How does a small protein grip a surface that is greasy in some places and strongly acidic in others? Oily side chains want oily partners and acids want positive charge, yet the two kinds of demand sit side by side here. The target is the HTH-type transcriptional repressor ComR from Planctomycetales, and the binder is a 63-residue minibinder. Nobody has measured binding here: the structures and the outcomes alike are computed by a prediction model.

Target sequence: MTRGRPREFDEKKALEAALEVFWRKGYEGASCDELLSAMGLNAGSMYAAFGDKQALYDKAFELYCETVFSKGAAALDGPGTPLENVKAMIQGISDHMSSPECKGCFVGNTLIEFGAENKEIAEMARRVMKHFQTALEQKLKAAQESGELSENVAPTEMALFLVNMAQGLNVMARANAGKEAIQSITQTALAML

Starting binder sequence: SRRSDDDEADAEFEKFMRAMAKYGRAAKNAKNGDDAEEVEEARREFKSEYRKLRRVVRRKRQQ

Predicted starting complex, target first:
């Protein structure tokens, strides 16, 4: 019997399924049986490909950054003016949180579950969010320098507020607050810019 | 030292964020087979930078 299927294809599909379970249930809430069932693997195959449950979670975190967070990063580096790009990223977050498939922000969920613990994945999540905050701050400063954004806005404080608002949208999305509530919050934040 | 380690971690996060933005742009712009190589190259760069970042974070935590 020959192996005919590329390893990356099988691994990516299985990892996507694991991400969906972790995203919905969190680390502790996702049983090994549920993960194996969703992935279509037995325990031996999962351990051979991904390692233990913690290693699997770490790979799911990487996949989320690859497939979701990369869109936000691309928006900030988009073709518009600095302020236009900040607004585009905020709108993209809002659209993501309004999607019927959305289970919130996996980075934010990781921080909620592990942030008080001294874990590698919590440090990764903290630094990813801190970098977005810094990138936002830099764009807001550039928007002020160009005259797009009022000198009355404090870029450091506004960047922190916007990161906080995005995580609030995460909570609202998980609470099934609905598209209109999320869009209303988003428009309020955009009006401050 | 802690300051030197923080500087290294910040530098690796900047590289990681740049690789992520590059991948996001390549994936968004992909329209046909001519873009497939660019997307795959950007994906490999993203994965490489993520691994480097994990190593830096692990080393800092061991101090």
């Amino acid at each position: 019997m020959t192996r005919g299927r590329p390893r990356e294809f099988d691994e990516k599909k299985a990892l996507e399924a694991a991400l969906e379970v972790f995203w919905r249930k969190g680390y502790e809430g996702a049983s090994c049986d549920e993960l194996l069932s969703a992935m279509g693997l037995n325990a031996g195959s999962m351990y051979a490909a991904f390692g233990d449950k913690q290693a699997l979670y770490d790979k799911a975190f990487e996949l989320y950054c690859e497939t979701v967070f990369s869109k936000g990063a691309a928006a900030l580096d988009g073709p518009g003016t600095p302020l236009e790009n900040v607004k585009a990223m905020i709108q993209g977050i809002s659209d993501h949180m309004s999607s019927p498939e959305c289970k919130g922000c996996f980075v934010g969920n990781t921080l909620i579950e592990f942030g008080a613990e001294n874990k590698e994945i919590a440090e990764m999540a903290r630094r990813v969010m801190k970098h977005f905050q810094t990138a936002l701050e830099q764009k807001l400063k550039a928007a002020q320098e160009s005259g797009e954004l009022s000198e009355n806005v404090a870029p450091t404080e506004m960047a922190l507020f916007l990161v906080n608002m995005a995580q609030g949208l995460n909570v609202m999305a998980r609470a099934n607050a609905g598209k209109e509530a999320i869009q209303s919050i988003t428009q309020t934040a955009l009006a401050m810019l | 030292s802690r300051r030197s380690d923080d500087d290294e971690a910040d530098a690796e996060f900047e590289k990681f964020m740049r690789a992520m933005a590059k991948y996001g742009r390549a994936a968004k712009n992909a329209k046909n087979g001519d873009d497939a190589e660019e997307v795959e190259e950007a994906r490999r760069e993203f994965k490489s930078e993520y691994r480097k970042l994990r190593r830096v974070v692990r080393r800092k935590r061991q101090q």

On the target, Phe61, Cys65, Phe69, Met124, Val128 and Phe132 offer hydrophobic surface. Asp58, Glu62, Glu66, Glu120 and Glu123 supply negative charge, while Arg127 breaks the pattern with a positive one. The binder meets them with two helices. Each round tries a substitution on the working design, the best found so far.

## Round 1: F13L

Binder Phe13, on the first helix, lies against target Arg127 and Val128. Does swapping this aromatic ring for leucine, F13L, help or hurt?

It helps, by a plain margin in the prediction, and the leucine is carried forward. Leu13 keeps both neighbors and also reaches target His131. Elsewhere, binder Tyr50 gains a hydrogen bond to target Asp58. A likely reason is that this spot wants a greasy side chain but has no special need for an aromatic one.

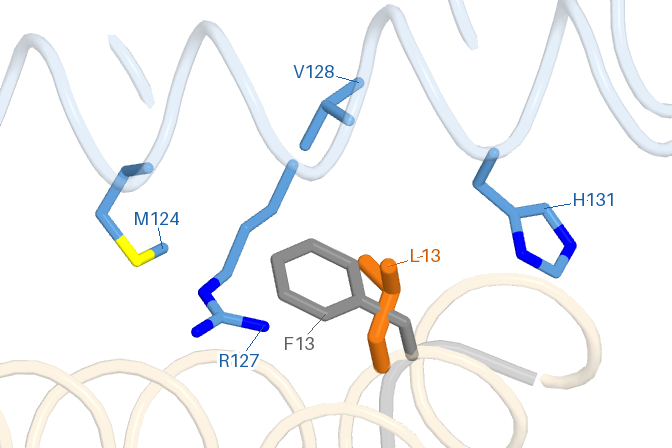
Close-up of F13L, with the old side chain in gray, the new one in orange and target residues Met124, Arg127, Val128 and His131 in blue. Here and below, any dashes link polar atoms that lie close in one sampled model; only those that persist from model to model count as bonds in the text.

## Round 2: K47R

Binder Lys47, on the second helix, forms a salt bridge with target Glu62. Does K47R, which trades one positive side chain for another, make the association less stable?

No, the predicted stability is about the same, so the working design keeps its lysine. Arg47 pairs with target Glu66 instead of Glu62. The positive charge finds an acid either way, which probably explains the small effect.

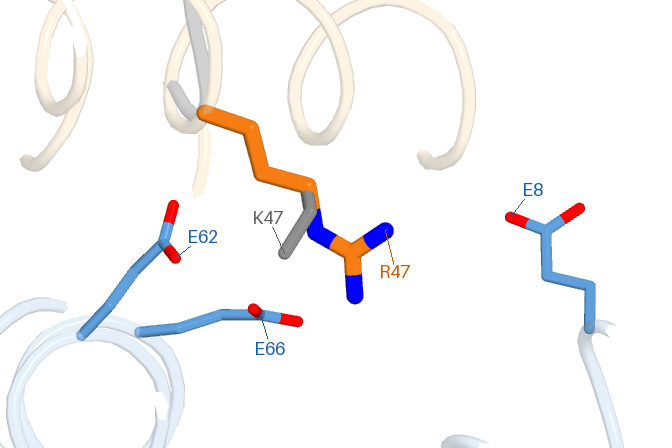
Close-up of K47R beside target residues Glu8, Glu62 and Glu66.

## Round 3: R54K

Binder Arg54, also on the second helix, bridges two target acids, Asp58 and Glu120, and rests against Met124. Is the R54K variant predicted to bind worse than the working design?

Yes, it is plainly worse, and the arginine stays. Lys54 keeps its salt bridge with Asp58 but only touches Glu120, without a salt bridge there. Binder Tyr50 also loses its contact with Asp58. Charge alone seems not to be enough here; arginine's larger charged group may be better suited to serving two acids at once.

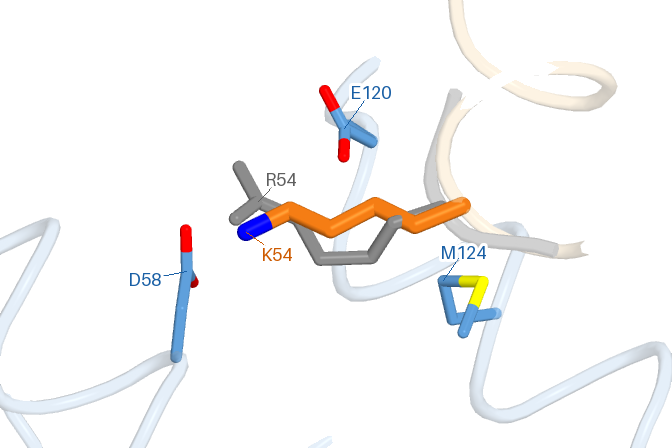
Close-up of R54K beside target residues Asp58, Glu120 and Met124.

## Round 4: G24A

Binder Gly24, on the first helix, has no side chain and only grazes target Ser70 and Ala74. True or false: with G24A, the binder is predicted to bind less well than the working design?

True, and the drop is large. The glycine stays. The model gives no reliable placement for the variant, so there are no new contacts to interpret. One plausible inference is crowding: even a methyl group may be too much where the helix runs this close to the target.

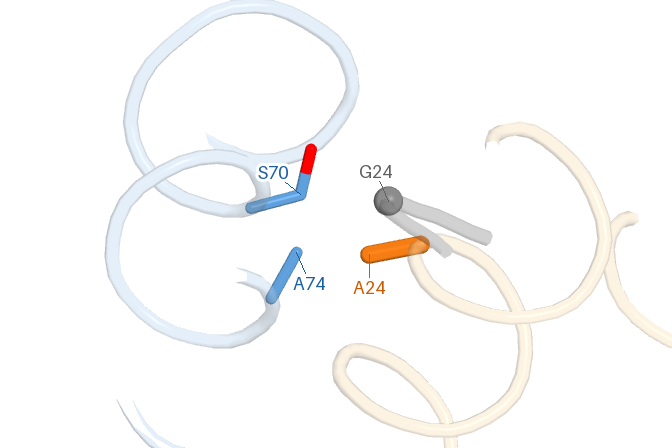
Close-up of G24A beside target residues Ser70 and Ala74.

## Round 5: R61H

Binder Arg61, near the end of the second helix, hydrogen-bonds to the backbone of target Asn118 and lies against Lys119 and Glu120. Suppose the working design acquires R61H: which way would binding move?

Upward, most likely, and plainly so; histidine joins the working design. His61 keeps the bond to the Asn118 backbone and adds a hydrogen bond to target Glu123, while still touching Glu120. That additional polar partner may account for the gain.

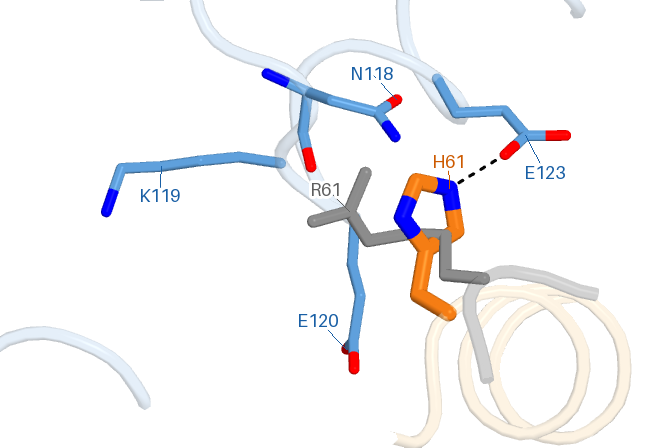
Close-up of R61H beside target residues Asn118, Lys119, Glu120 and Glu123.

## Round 6: A21S with V57I

Two substitutions arrive together. Binder Ala21, on the first helix, touches target Ala73. Binder Val57, on the second, lies against Glu120, Glu123 and Met124. Do A21S and V57I help or hurt as a pair?

They help, again plainly, according to the model, and both are carried forward. Ser21 still touches Ala73 and adds a hydrogen bond to target Asp77. Ile57 keeps the same neighbors as valine, with a little more greasy bulk to offer them. Either change could be responsible, or both: the pair was never split, so the credit can't be assigned.

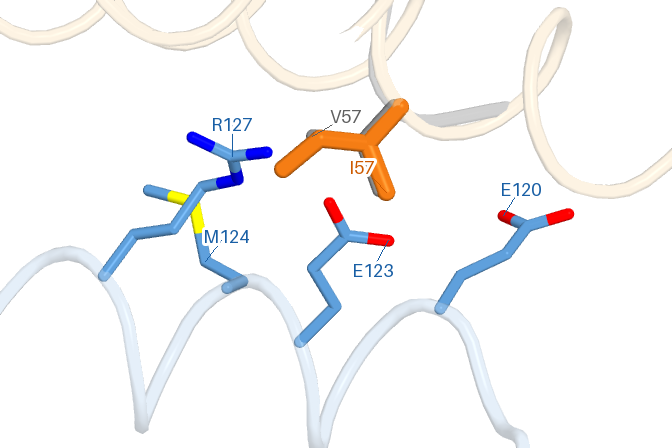
Close-up of V57I beside target residues Glu120, Glu123, Met124 and Arg127.

## Round 7: R25A

In the working design, binder Arg25 on the first helix rests against target Ala74 and makes no salt bridge. Does cutting it back to alanine, R25A, make the association less stable?

No, the prediction is about level, and the arginine stays. Ala25 makes only marginal contact with Ala74. Losing a long, charged side chain at so little cost suggests that it was contributing little here.

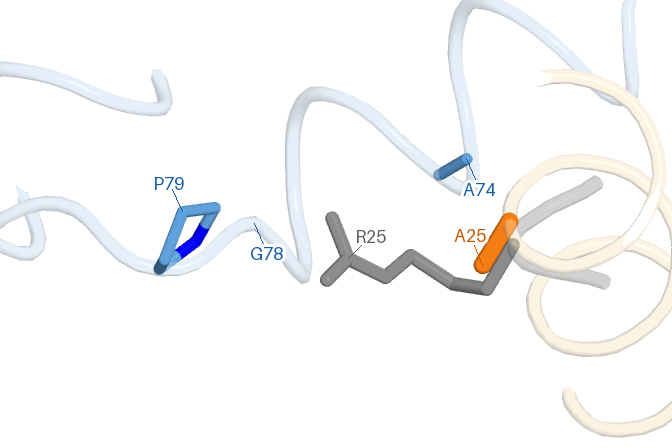
Close-up of R25A beside target residues Ala74, Gly78 and Pro79.

## Round 8: M17L

Binder Met17, on the first helix, lies against target His131 and Phe132. Leucine is also hydrophobic, so is the M17L variant predicted to be any worse than the working design?

It is, plainly, and the methionine stays. Leu17 still meets His131 but loses Phe132. Binder Met20 picks up Phe132, yet that doesn't rescue the prediction. Methionine's longer side chain probably suits this spot better than leucine's shorter, branched one.

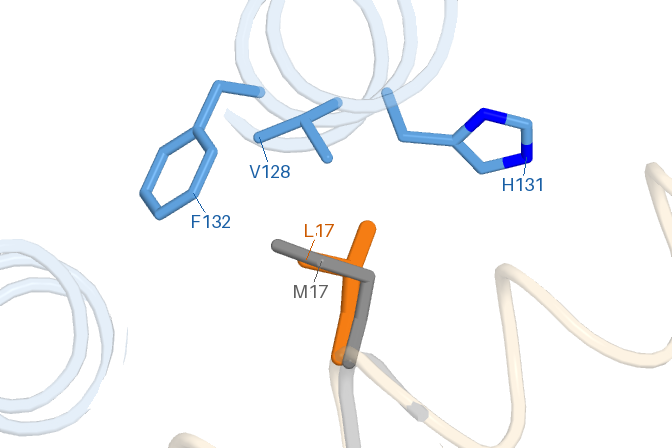
Close-up of M17L beside target residues Val128, His131 and Phe132.

## Round 9: Y23D

Binder Tyr23, on the first helix, lies against target Glu66 and hydrogen-bonds to it. True or false: with Y23D, the binder still matches the working design?

False; it is predicted to bind far less well, and the tyrosine stays. Asp23 puts a negative charge close to Glu66, which is negative too. Several neighboring contacts also disappear, including that of binder Ser21 with target Ala73. Repulsion between like charges, where there had been a hydrogen bond, is the likeliest cause.

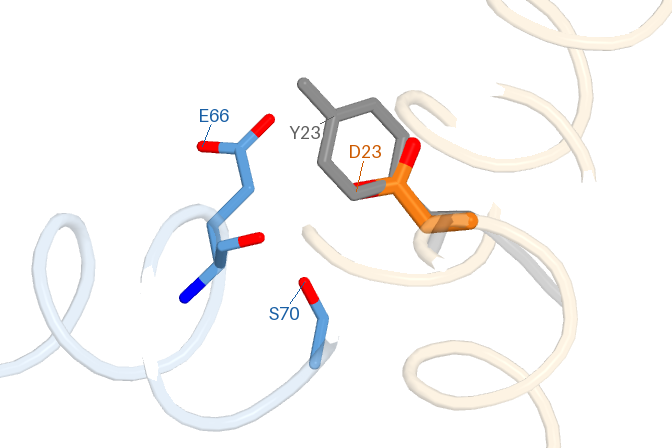
Close-up of Y23D beside target residues Glu66 and Ser70.

## Round 10: R25H

Back to binder Arg25 and its contact with target Ala74. If the working design acquires R25H, which way would binding move?

Probably nowhere: the prediction stays flat, and the arginine remains. His25 still touches Ala74 and now hydrogen-bonds to the backbone of target Ala74 and Asp77. On paper that looks like an improvement, but the model shows no benefit, and the contacts don't explain why.

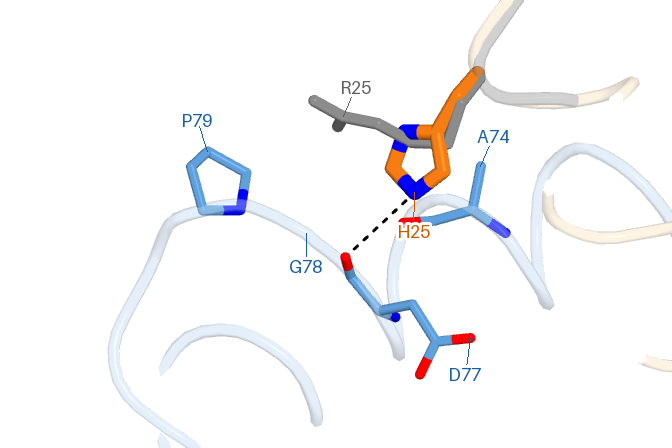
Close-up of R25H beside target residues Ala74, Asp77, Gly78 and Pro79.

## Round 11: L53V

Binder Leu53, on the second helix, lies against target Met124. Does trimming it slightly, with L53V, help or hurt?

Neither; the predicted outcome is about the same, and the leucine stays. Val53 still meets Met124. Around it, binder Leu13 gains a contact with Met124, while Tyr23 loses its hydrogen bond to Glu66. Both residues are greasy, and a small loss of bulk seems tolerable here.

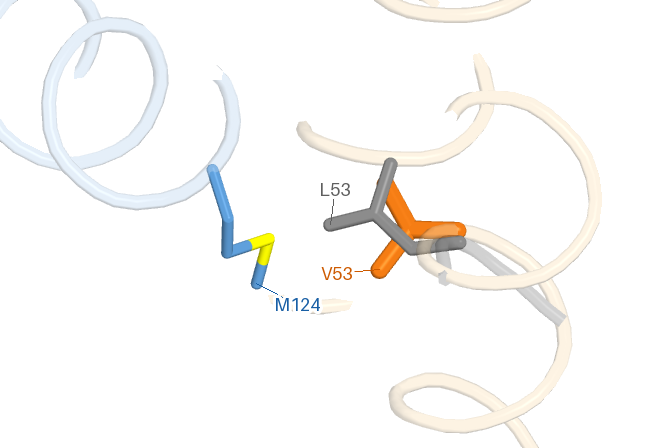
Close-up of L53V beside target residue Met124.

## Round 12: K47R, revisited

The working design has changed since K47R was first tried, though binder Lys47 still forms its salt bridge with target Glu62. Does the same substitution now make the association less stable?

No, it is again predicted to be about the same, and the lysine stays. Arg47 turns to Glu66 as before. Binder Tyr23 loses its hydrogen bond to Glu66 and Arg54 gains a contact with Asp58. As before, keeping the positive charge near these acids probably leaves little to separate the two.

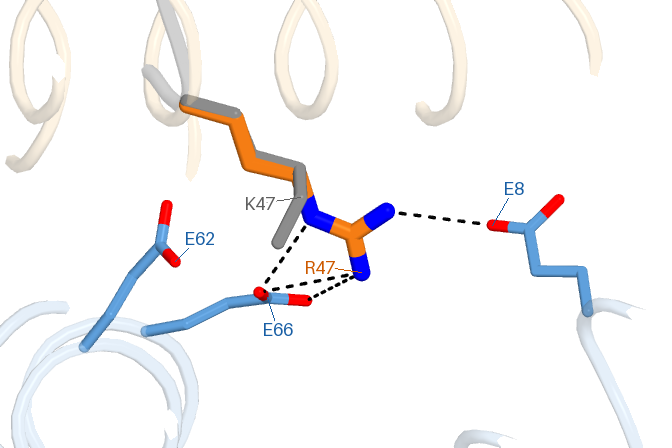
Close-up of K47R in the updated working design, beside target residues Glu8, Glu62 and Glu66.

## Round 13: R25M

Alanine and histidine have stood in for binder Arg25, whose contact is with target Ala74. What about a long, uncharged side chain: is R25M predicted to be worse than the working design?

No, it is equivalent, and the arginine stays. Met25 keeps the contact with Ala74. Small, polar or greasy, the replacements all score alike, so this position appears to ask for little.

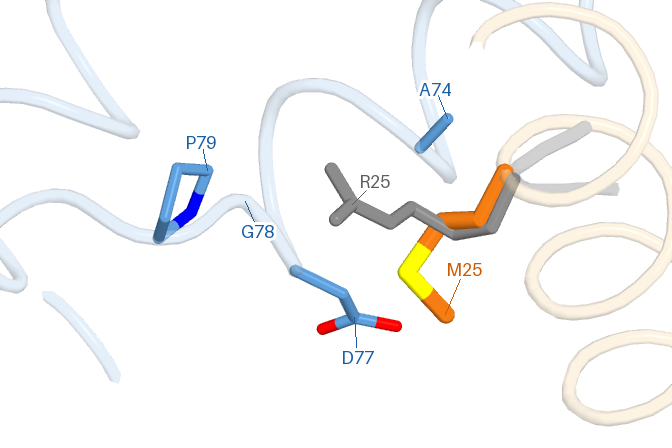
Close-up of R25M beside target residues Ala74, Asp77, Gly78 and Pro79.

## Round 14: K47A

Arginine preserves the charge at position 47; alanine removes it, along with the salt bridge from binder Lys47 to target Glu62. True or false: with K47A, the binder no longer binds as well?

False, according to the prediction; it binds about as well, and the lysine stays. Ala47 hardly meets Glu62, and binder Arg43 loses its salt bridge with Glu66 too. The salt bridge at position 47 seems to add little, perhaps because charged groups give up contact with water to form one.

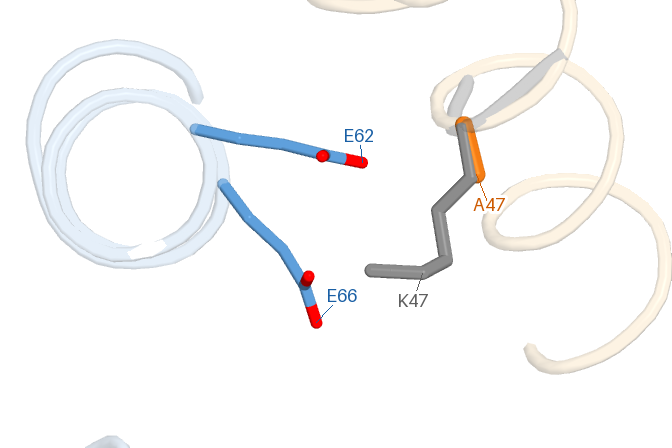
Close-up of K47A beside target residues Glu62 and Glu66.

## Round 15: R25G with Y50L

Two substitutions come together again. Binder Arg25 touches target Ala74. Binder Tyr50, on the second helix, hydrogen-bonds to Asp58 and lies against Phe61, Glu62 and Met124. If the working design acquires R25G and Y50L, which way would binding move?

Downward, most likely, and a long way; neither is kept. Gly25 has almost no contact left. Leu50 keeps Glu62 and Met124 but loses Asp58 and Phe61. The loss of tyrosine's ring and hydroxyl is a natural suspect, since position 25 tolerated other changes. Still, glycine was never tried there alone, so the blame remains shared.

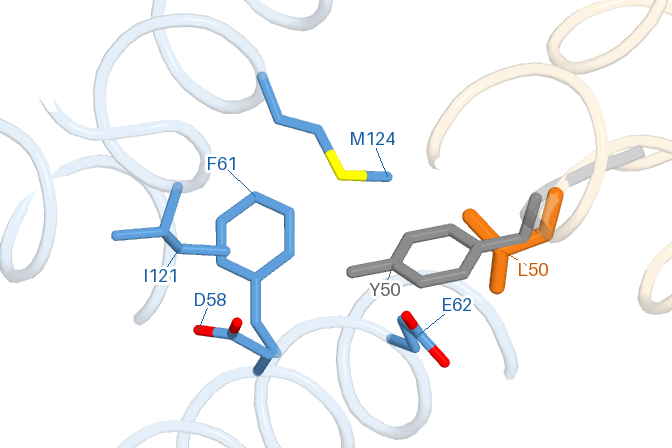
Close-up of Y50L beside target residues Asp58, Phe61, Glu62, Ile121 and Met124.

## The final design

The best design is the one that emerged from round 6, carrying F13L, A21S, V57I and R61H. It is predicted to bind far better than the starting design, with a confidently modelled interface.

Final binder sequence: SRRSDDDEADAELEKFMRAMSKYGRAAKNAKNGDDAEEVEEARREFKSEYRKLRRVIRRKHQQ

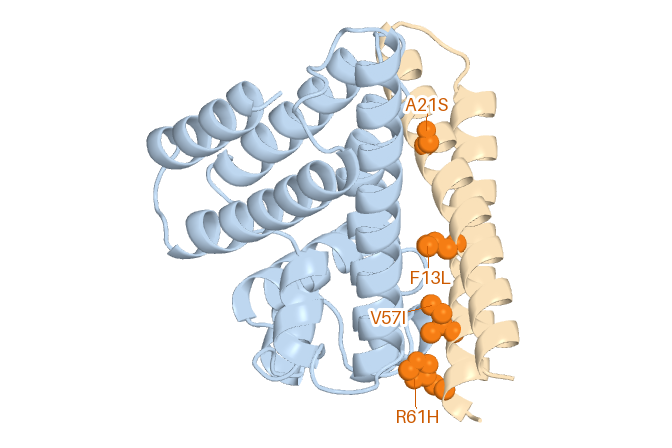
The whole final complex, with the target in pale blue, the binder in pale orange and the side chains that differ from the start as orange spheres.

## What this target wants

What do the predictions favor? Along the first helix, they favor hydrophobic side chains facing target Arg127, Val128, His131 and Phe132: leucine over phenylalanine at position 13, and methionine over leucine at 17. At position 24 they favor glycine over alanine. At 23, tyrosine suits Glu66, and an acid there is best avoided.

On the second helix, position 54 favors arginine, placed between Asp58 and Glu120; lysine is a poorer substitute. Position 61 favors histidine, near Asn118 and Glu123. Position 53 needs something greasy against Met124, and leucine or valine will do. Tyrosine at 50 looks worth keeping, though its replacement was tested only alongside another change. Serine at 21 and isoleucine at 57 come recommended only as a pair.

Where is there freedom? Position 47 accepts lysine, arginine or alanine, and position 25 accepts arginine, alanine, histidine or methionine. The broader lesson is that an acidic surface doesn't reward every positive charge equally: the model penalizes a change at Arg54, yet barely notices the loss of Lys47.